# A minibinder interface on a TY-Chap domain

The surface covered by the binder consisted of a helical face and neighboring loops on a TY-Chap central domain-containing protein from Actinomycetes. It combined nonpolar side chains with polar and charged ones, and the 68-residue minibinder met it with two helices and their flanking loops. All structures and binding effects described here were computed, and none was measured experimentally.

Target sequence: MSDPTALPSFPPPADEHPLRGLVIDALQDLGLEPNLDKEGDVAFTANDQQMFVRCLESEVKIMRVFGQWQLADPVPQDKVMQLSVCNDVNLSMTMVKTGIGNDALVVTSEHLVTDTTAVKNLVSVSVQITLATVQQWHERIMKLAERIAEQRRAAADATAGDGDDRPDAVAGDAASADDGSEGESRE

Starting binder sequence: GGYKMSRETAMLFAKIALLLYNMARDTDSEEERALSLALYEDFKGKTLGEAESEEVKRAVVEFLEENM

Folding the sequences together gives this model.
Amino acid sequence: MSDPTALPSFPPPADEHPLRGLVIDALQDLGLEPNLDKEGDVAFTANDQQMFVRCLESEVKIMRVFGQWQLADPVPQDKVMQLSVCNDVNLSMTMVKTGIGNDALVVTSEHLVTDTTAVKNLVSVSVQITLATVQQWHERIMKLAERIAEQRRAAADATAGDGDDRPDAVAGDAASADDGSEGESRE
Amino acid sequence: GGYKMSRETAMLFAKIALLLYNMARDTDSEEERALSLALYEDFKGKTLGEAESEEVKRAVVEFLEENM
């Protein structure tokens, strides 16, 4: 029978939450040192990134791998830019979604689990997809910022050239900043 | 539109493709194998199509060939 001196299990035993137990086992097999946090999420670190798995176990089993990344300089703080990149990533990727919440990038890979023998593979793929998606998002927004900065420099140079228009050069406003279309670099 | 993957990003995507290939190889389910192979082709094609240079494409191909 039960041992009256046994301490209560904390967190719950795996058989009380089978999906979460399988996720913990999978993360341990991957060497990611999972632990159960106070919200019931499985917390772990991959590539120095704090991440989580939330498990829903009812008539359906849902596994959500996710994290959030604070957006600090030099990442652009313009919400339109941030959301535009989220849209681009979401349209180009499968099994993952991105969004901006509380000034952080939120990345989520969520799966309906119909075959619990697949959990280890799903965890492994979901962790990698989430990390790769954060990298792609960051790379996209930094390249977008670089393109905008280049366009602003080209516009400033053209405006400075217009303001330094020499009287002997042209009788009209033939010099055209819209000739940024003339094959001059967009770089 | 004009986005291209750096080598670092492309290699992360190549690792996803490899994981999907290995899942297809290791499964006893014909349905899981077909799905995993379809996803492998999708991630491989995306990675090669968005790679920033021919050097990056070659690195991805070499990685996959060495590990498959």
């Amino acid at each position: 029978m039960s041992d009256p001196t046994a301490l209560p299990s904390f967190p719950p035993p795996a058989d009380e939450h089978p999906l979460r137990g399988l996720v913990i086992d999978a993360l341990q097999d991957l060497g990611l040192e999972p632990n159960l946090d106070k919200e019931g999420d499985v917390a772990f670190t991959a590539n120095d990134q704090q991440m989580f798995v939330r498990c829903l176990e009812s008539e359906v089993k849902i596994m959500r791998v996710f994290g959030q990344w604070q957006l600090a300089d030099p990442v652009p703080q313009d919400k339109v830019m941030q959301l535009s990149v989220c849209n681009d990533v979401n349209l180009s990727m499968t099994m993952v979604k991105t969004g901006i919440g509380n000034d952080a990038l939120v990345v989520t890979s969520e799966h309906l689990v119909t075959d619990t023998t697949a959990v280890k593979n799903l965890v492994s793929v979901s962790v990698q997809i989430t990390l790769a998606t954060v990298q792609q998002w960051h790379e996209r927004i930094m390249k977008l910022a670089e393109r905008i900065a280049e366009q602003r420099r080209a516009a400033a140079d053209a405006t400075a050239g217009d303001g330094d228009d020499r009287p002997d050069a042209v009788a009209g406003d033939a010099a055209s900043a819209d000739d940024g279309s003339e094959g001059e670099s967009r770089e | 539109g004009g986005y291209k993957m750096s080598r670092e990003t492309a290699m992360l995507f190549a690792k996803i493709a490899l994981l999907l290939y290995n899942m297809a190889r290791d499964t006893d389910s014909e349905e899981e194998r077909a799905l995993s192979l379809a996803l492998y082709e999708d991630f491989k094609g995306k990675t090669l199509g968005e790679a920033e240079s021919e050097e990056v494409k070659r690195a991805v191909v070499e990685f996959l060939e060495e590990n498959m």

Binder helix 1 lay along target residues N121 to E139, while helix 2 faced target S92 to M95. Throughout, residues numbered 92 or higher belong to the target and the others to the binder. Each design was made from the baseline, meaning the best design up to that point.

## The target loop and the ends of helix 1

The first design carried F43Y in helix 2, where phenylalanine had rested against target T94, M95 and I129. The substitution was predicted to be beneficial and entered the baseline. Y43 formed a hydrogen bond to the T94 backbone, suggesting that a hydroxyl on the ring could anchor it to the loop.

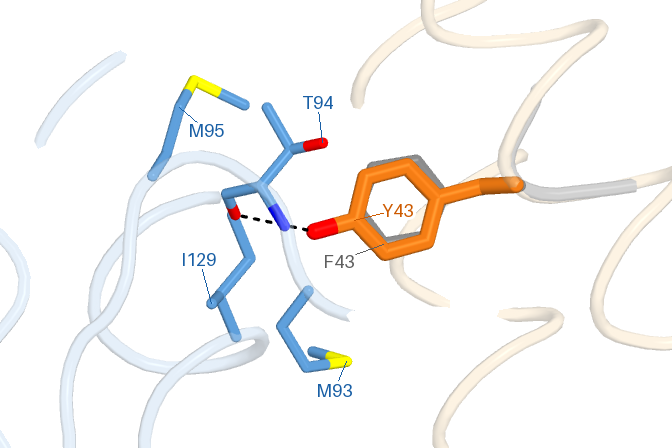
F43Y beside target M93, T94, M95 and I129, with the old side chain in gray, the new one in orange and target residues in blue. These views use one predicted model apiece and draw its polar contacts as dashes; some don't hold up in repeat predictions, and the text doesn't count them.

In helix 1, T9Y replaced a threonine that hydrogen-bonded to target Q135 and E139 and packed against Q135 and Q136. The calculation strongly disfavored it. No reliable binding arrangement emerged, perhaps because the large ring could not fit where threonine had.

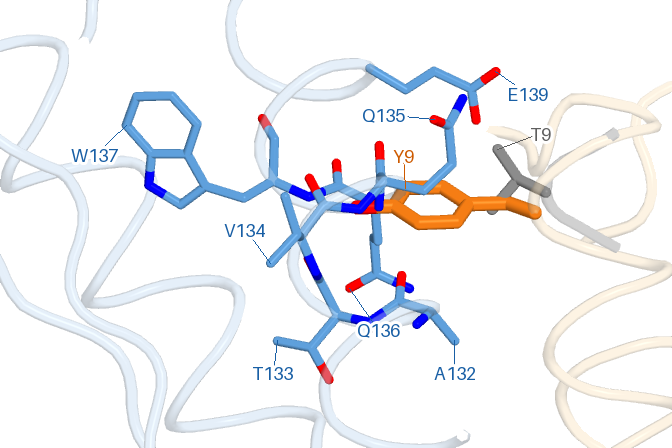
T9Y overlaid on the earlier design's pose, near target Q135, Q136 and E139.

Farther along that helix, L19K changed a leucine lying against target V125 and Q128. This design was favored and became the baseline. K19 retained the V125 contact and hydrogen-bonded to N121, while binder D42 gained a hydrogen bond to T94. Lysine probably suited the site by pairing a nonpolar stem with a polar tip.

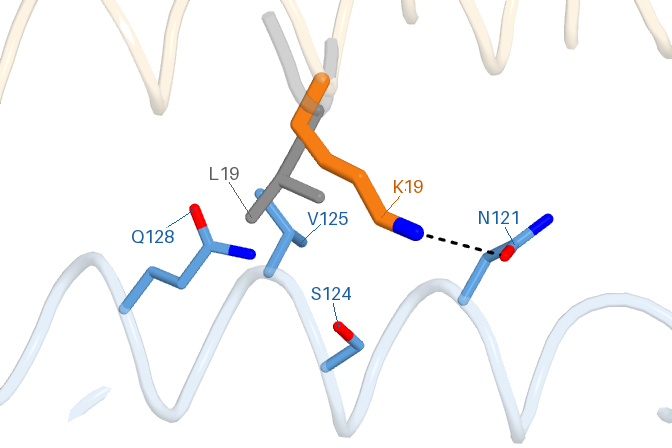
L19K with target N121, S124, V125 and Q128.

## The aromatic residues around target M93

Y43H exchanged the tyrosine that contacted target M93 and I129 and bonded to the T94 backbone. It was predicted to be strongly deleterious. Histidine only grazed M93, T94 and M95, and the bond from D42 to T94 disappeared. The smaller ring was probably unable to span the gap between the target's helix and loop.

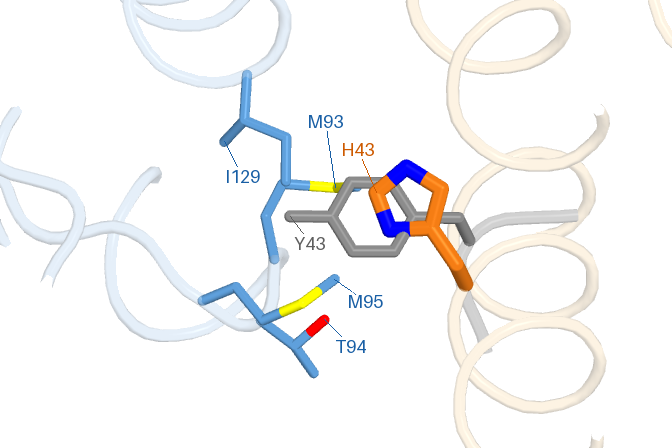
Y43H with target M93, T94, M95 and I129.

The next design, F13D, altered a helix 1 residue nestled against target M93, A132 and Q136. It was heavily disfavored, and the binder could not be placed with confidence. Aspartate would remove the aromatic packing and put a charge in largely nonpolar surroundings, a plausible double penalty.

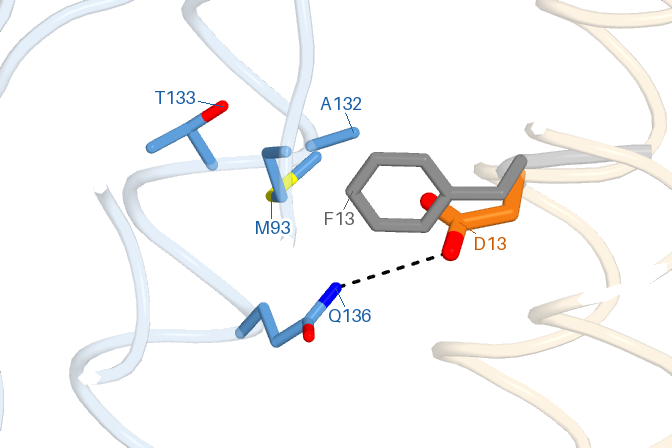
F13D among target M93, A132, T133 and Q136.

## Along helix 2

One design combined L39Y, K46N and E50Q. In the baseline, L39 touched target M95, K46 packed against S92 and hydrogen-bonded to its backbone and to T94, and E50 formed a salt bridge with R140. The combination was predicted to be beneficial, and all three substitutions were carried forward. Y39 covered both T94 and M95, N46 lightly touched S92 and M93, and Q50 hydrogen-bonded to R140. Binder L20 and Y43 also gained contact with M95. Fuller burial of that methionine may have helped, but no single substitution could be credited.

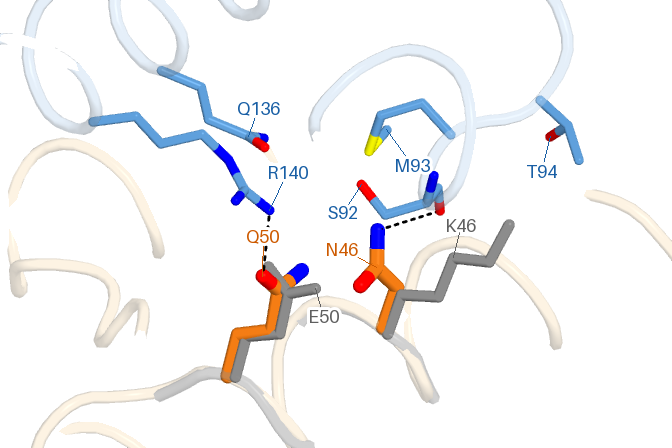
K46N and E50Q near target S92, M93, T94 and R140.

S36Y replaced a serine that had no persistent contact with the target. The calculation favored the substitution, and it joined the baseline. Y36 merely brushed A118 and L122. It may have shielded a little nonpolar surface, although such slight contacts did not fully explain the gain.

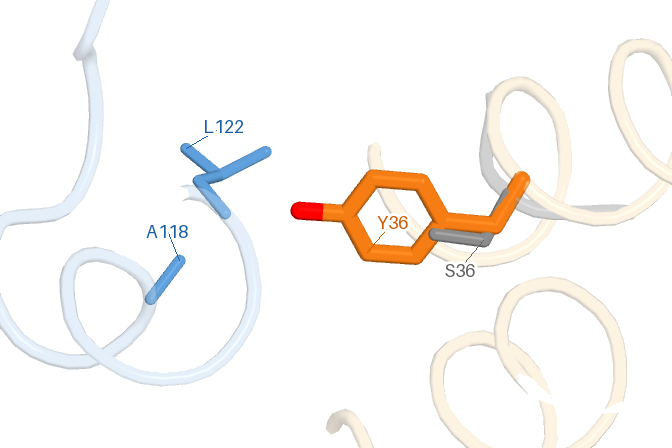
S36Y facing target A118 and L122.

Q50E restored the original glutamate where glutamine hydrogen-bonded to target R140. The change was predicted to be neutral, so the baseline kept Q50. The salt bridge returned, while a hydrogen bond that N46 had by then formed with the S92 backbone was lost. R140 appeared to accept either partner.

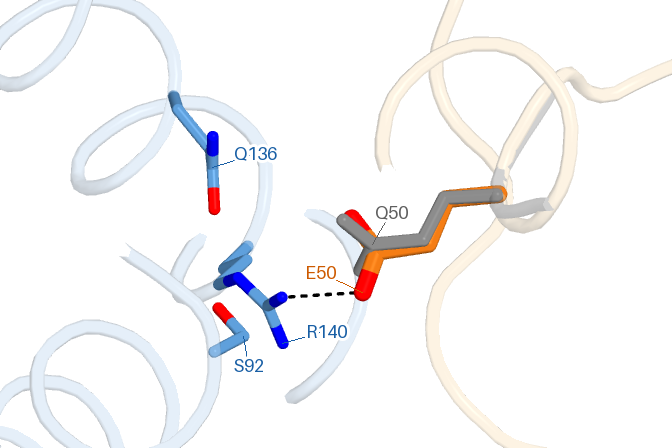
Q50E with target S92, Q136 and R140.

## The helical face from target Q128 to E139

T9Q lengthened the side chain at a position that bonded to target Q135 and E139 and leaned on Q136. This design was strongly disfavored. Glutamine hydrogen-bonded to Q135 and the Q136 backbone but only packed against E139, and binder L12 lost contact with A132 and Q135. Together with T9Y, this suggested that larger residues here disturbed the close approach of the helices.

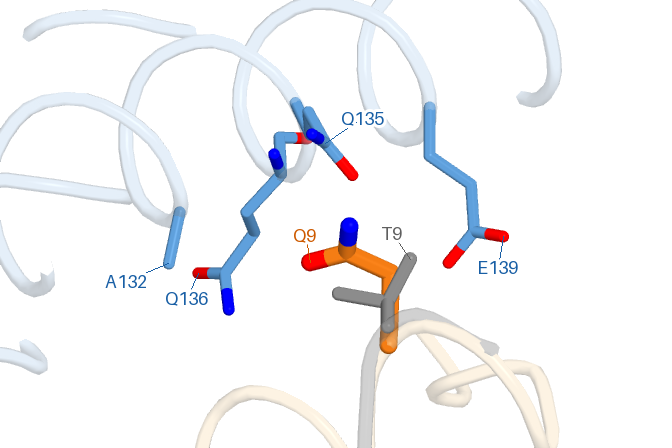
T9Q against target A132, Q135, Q136 and E139.

At the adjacent position, E8K reversed the charge of a residue that scarcely reached target Q135. The predicted effect was neutral, and the baseline was unchanged. Lysine made equally faint contact, so charge probably mattered little at this peripheral site.

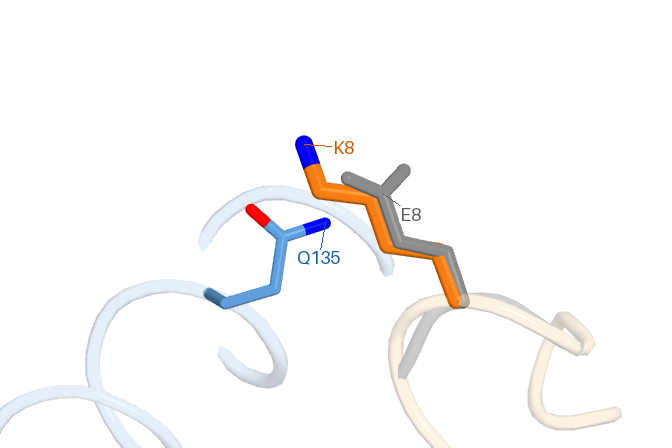
E8K beside target Q135.

I16W, D42S and N46M were then introduced together. I16 had packed against target Q128 and I129, while in helix 2, D42 had hydrogen-bonded to T94 and N46 to the S92 backbone. The set was predicted to be highly deleterious and yielded no dependable model of the complex. Crowding by tryptophan or loss of the polar links could have been responsible, but their effects could not be separated.

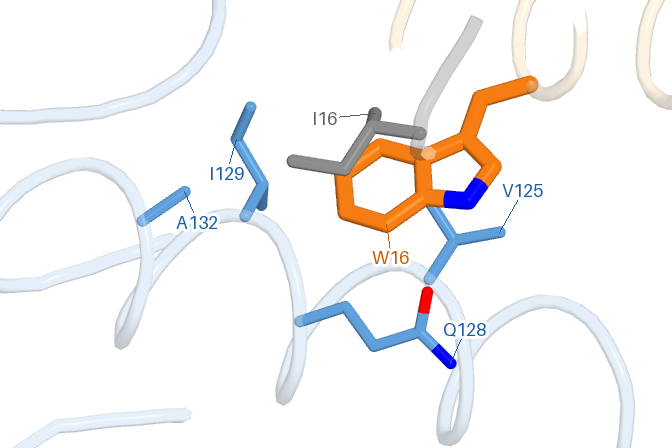
I16W with target V125, Q128, I129 and A132.

L12Y placed an aromatic ring where leucine met target A132 and Q135. The calculation disfavored it by a wide margin. Y12 kept only the Q135 contact, and both the hydrogen bond from T9 to Q135 and the salt bridge from binder E52 to K143 were lost. The ring may have fitted poorly over A132 and shifted the binder.

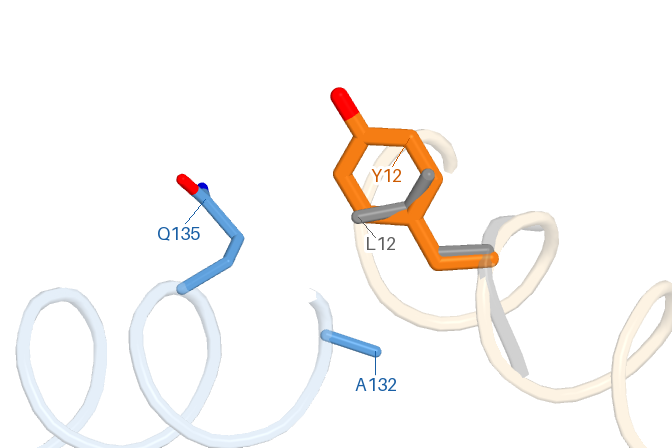
L12Y beside target A132 and Q135.

## The tyrosines of helix 2

Y43E removed a ring that now contacted target M93, T94, M95 and I129, along with its bond to the T94 backbone. It was predicted to be strongly deleterious. Glutamate made only marginal contact with M93 and I129, and its charge was probably ill suited to these nonpolar neighbors.

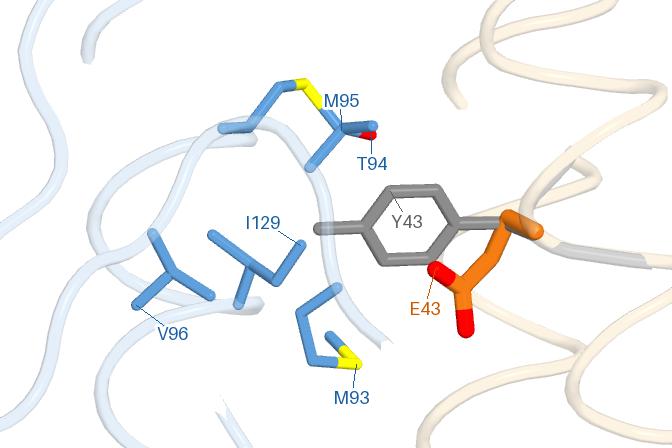
Y43E near target M93 to V96 and I129.

Y36E changed the tyrosine at the fringe of target A118 and L122. This design was sharply disfavored, and its binding geometry remained uncertain. The light contacts of Y36 did not account for so large an effect. One possibility was repulsion, since binder E32, a helical turn away, already lay near target D115.

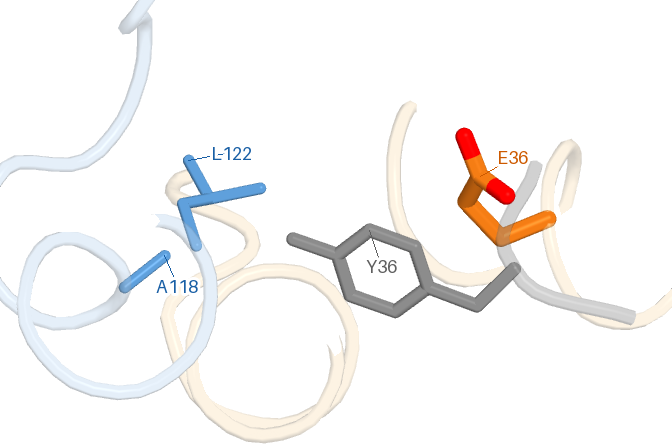
Y36E overlaid on the earlier design's pose, with target A118 and L122.

Y43Q put an uncharged amide in place of the tyrosine bridging the target loop and I129. The calculation strongly disfavored it. Q43 hardly reached M93 and I129, and a new hydrogen bond from binder E32 to T114 did not compensate. Because histidine, glutamate and glutamine all fared poorly, loss of the large ring's packing was a likelier common cause than charge.

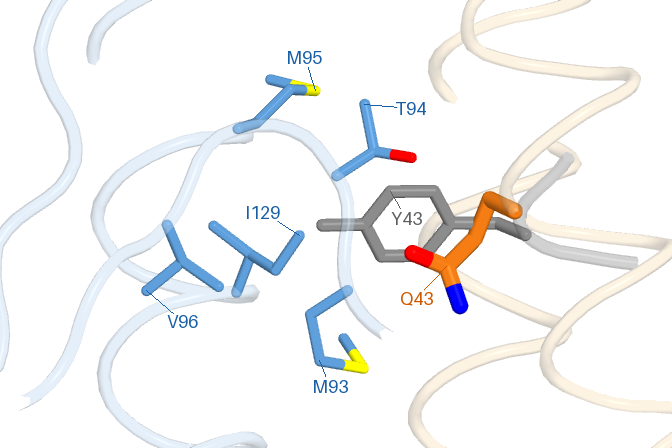
Y43Q near target M93 to V96 and I129.

## The N-terminal loop and the far end of helix 1

In the binder's N-terminal loop, M5H replaced a methionine in glancing contact with target Q136 and E139. The substitution was predicted to be highly deleterious. Histidine packed against Q136, but the salt bridge from E52 to K143 was lost. The loops may have rearranged, though the local contacts offered no clear explanation.

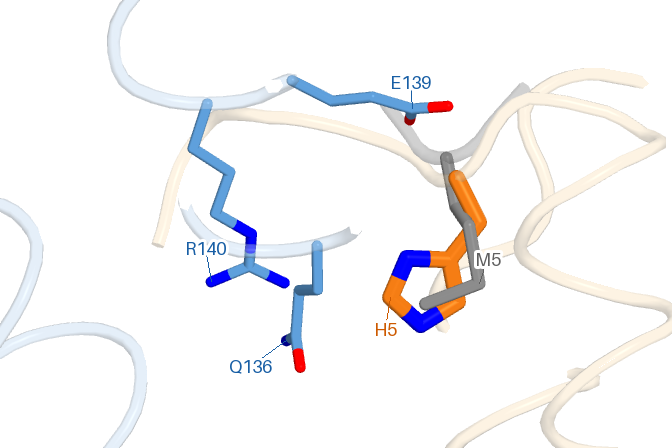
M5H with target Q136, E139 and R140.

L20N altered a helix 1 leucine that lay against both target M95 and V125. It was heavily disfavored. Asparagine lost M95 and only skimmed V125, while neighboring K19 moved from N121 to S124. A shorter, polar side chain probably left this hydrophobic patch poorly covered.

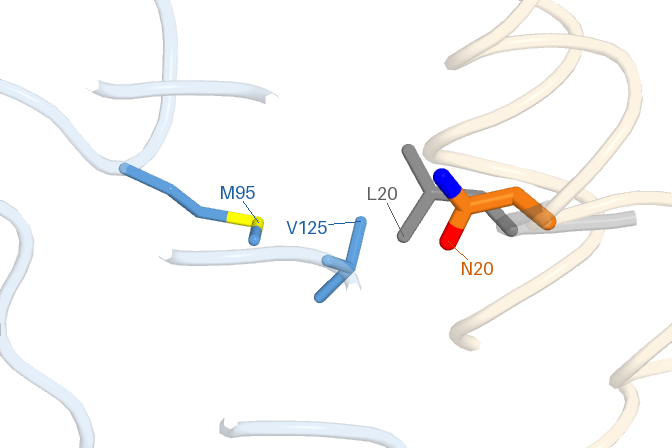
L20N with target M95 and V125.

## The interface as a whole

The best design carried L19K, S36Y, L39Y, F43Y, K46N and E50Q. It was strongly favored over the starting binder, and its interface was predicted with confidence.

Final binder sequence: GGYKMSRETAMLFAKIALKLYNMARDTDSEEERALYLAYYEDYKGNTLGQAESEEVKRAVVEFLEENM

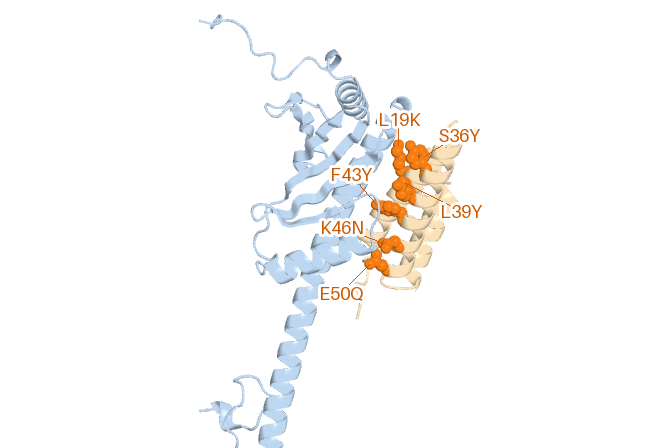
The final complex, with the target in pale blue, the binder in pale orange and side chains that differ from the start as orange spheres.

The predictions favored a binder that covered target M93, M95, V125, I129 and A132 with well-fitted hydrophobic side chains, supplied here by L12, F13, I16, L20, Y39 and Y43. Tyrosine was the best residue tried at position 43, where it combined packing with a bond to the T94 backbone. Around this core, the calculation preferred a small threonine at position 9, a lysine reaching N121 from position 19 and a tyrosine at position 36. Position 8 accepted either charge, and position 50 accepted glutamine or glutamate.

The predictions argued against larger side chains at positions 9 and 12, smaller polar or acidic ones at 13, 20 and 43, glutamate at 36 and histidine at 5. The evidence for positions 16, 39, 42 and 46 was less direct, because these were changed only in combination.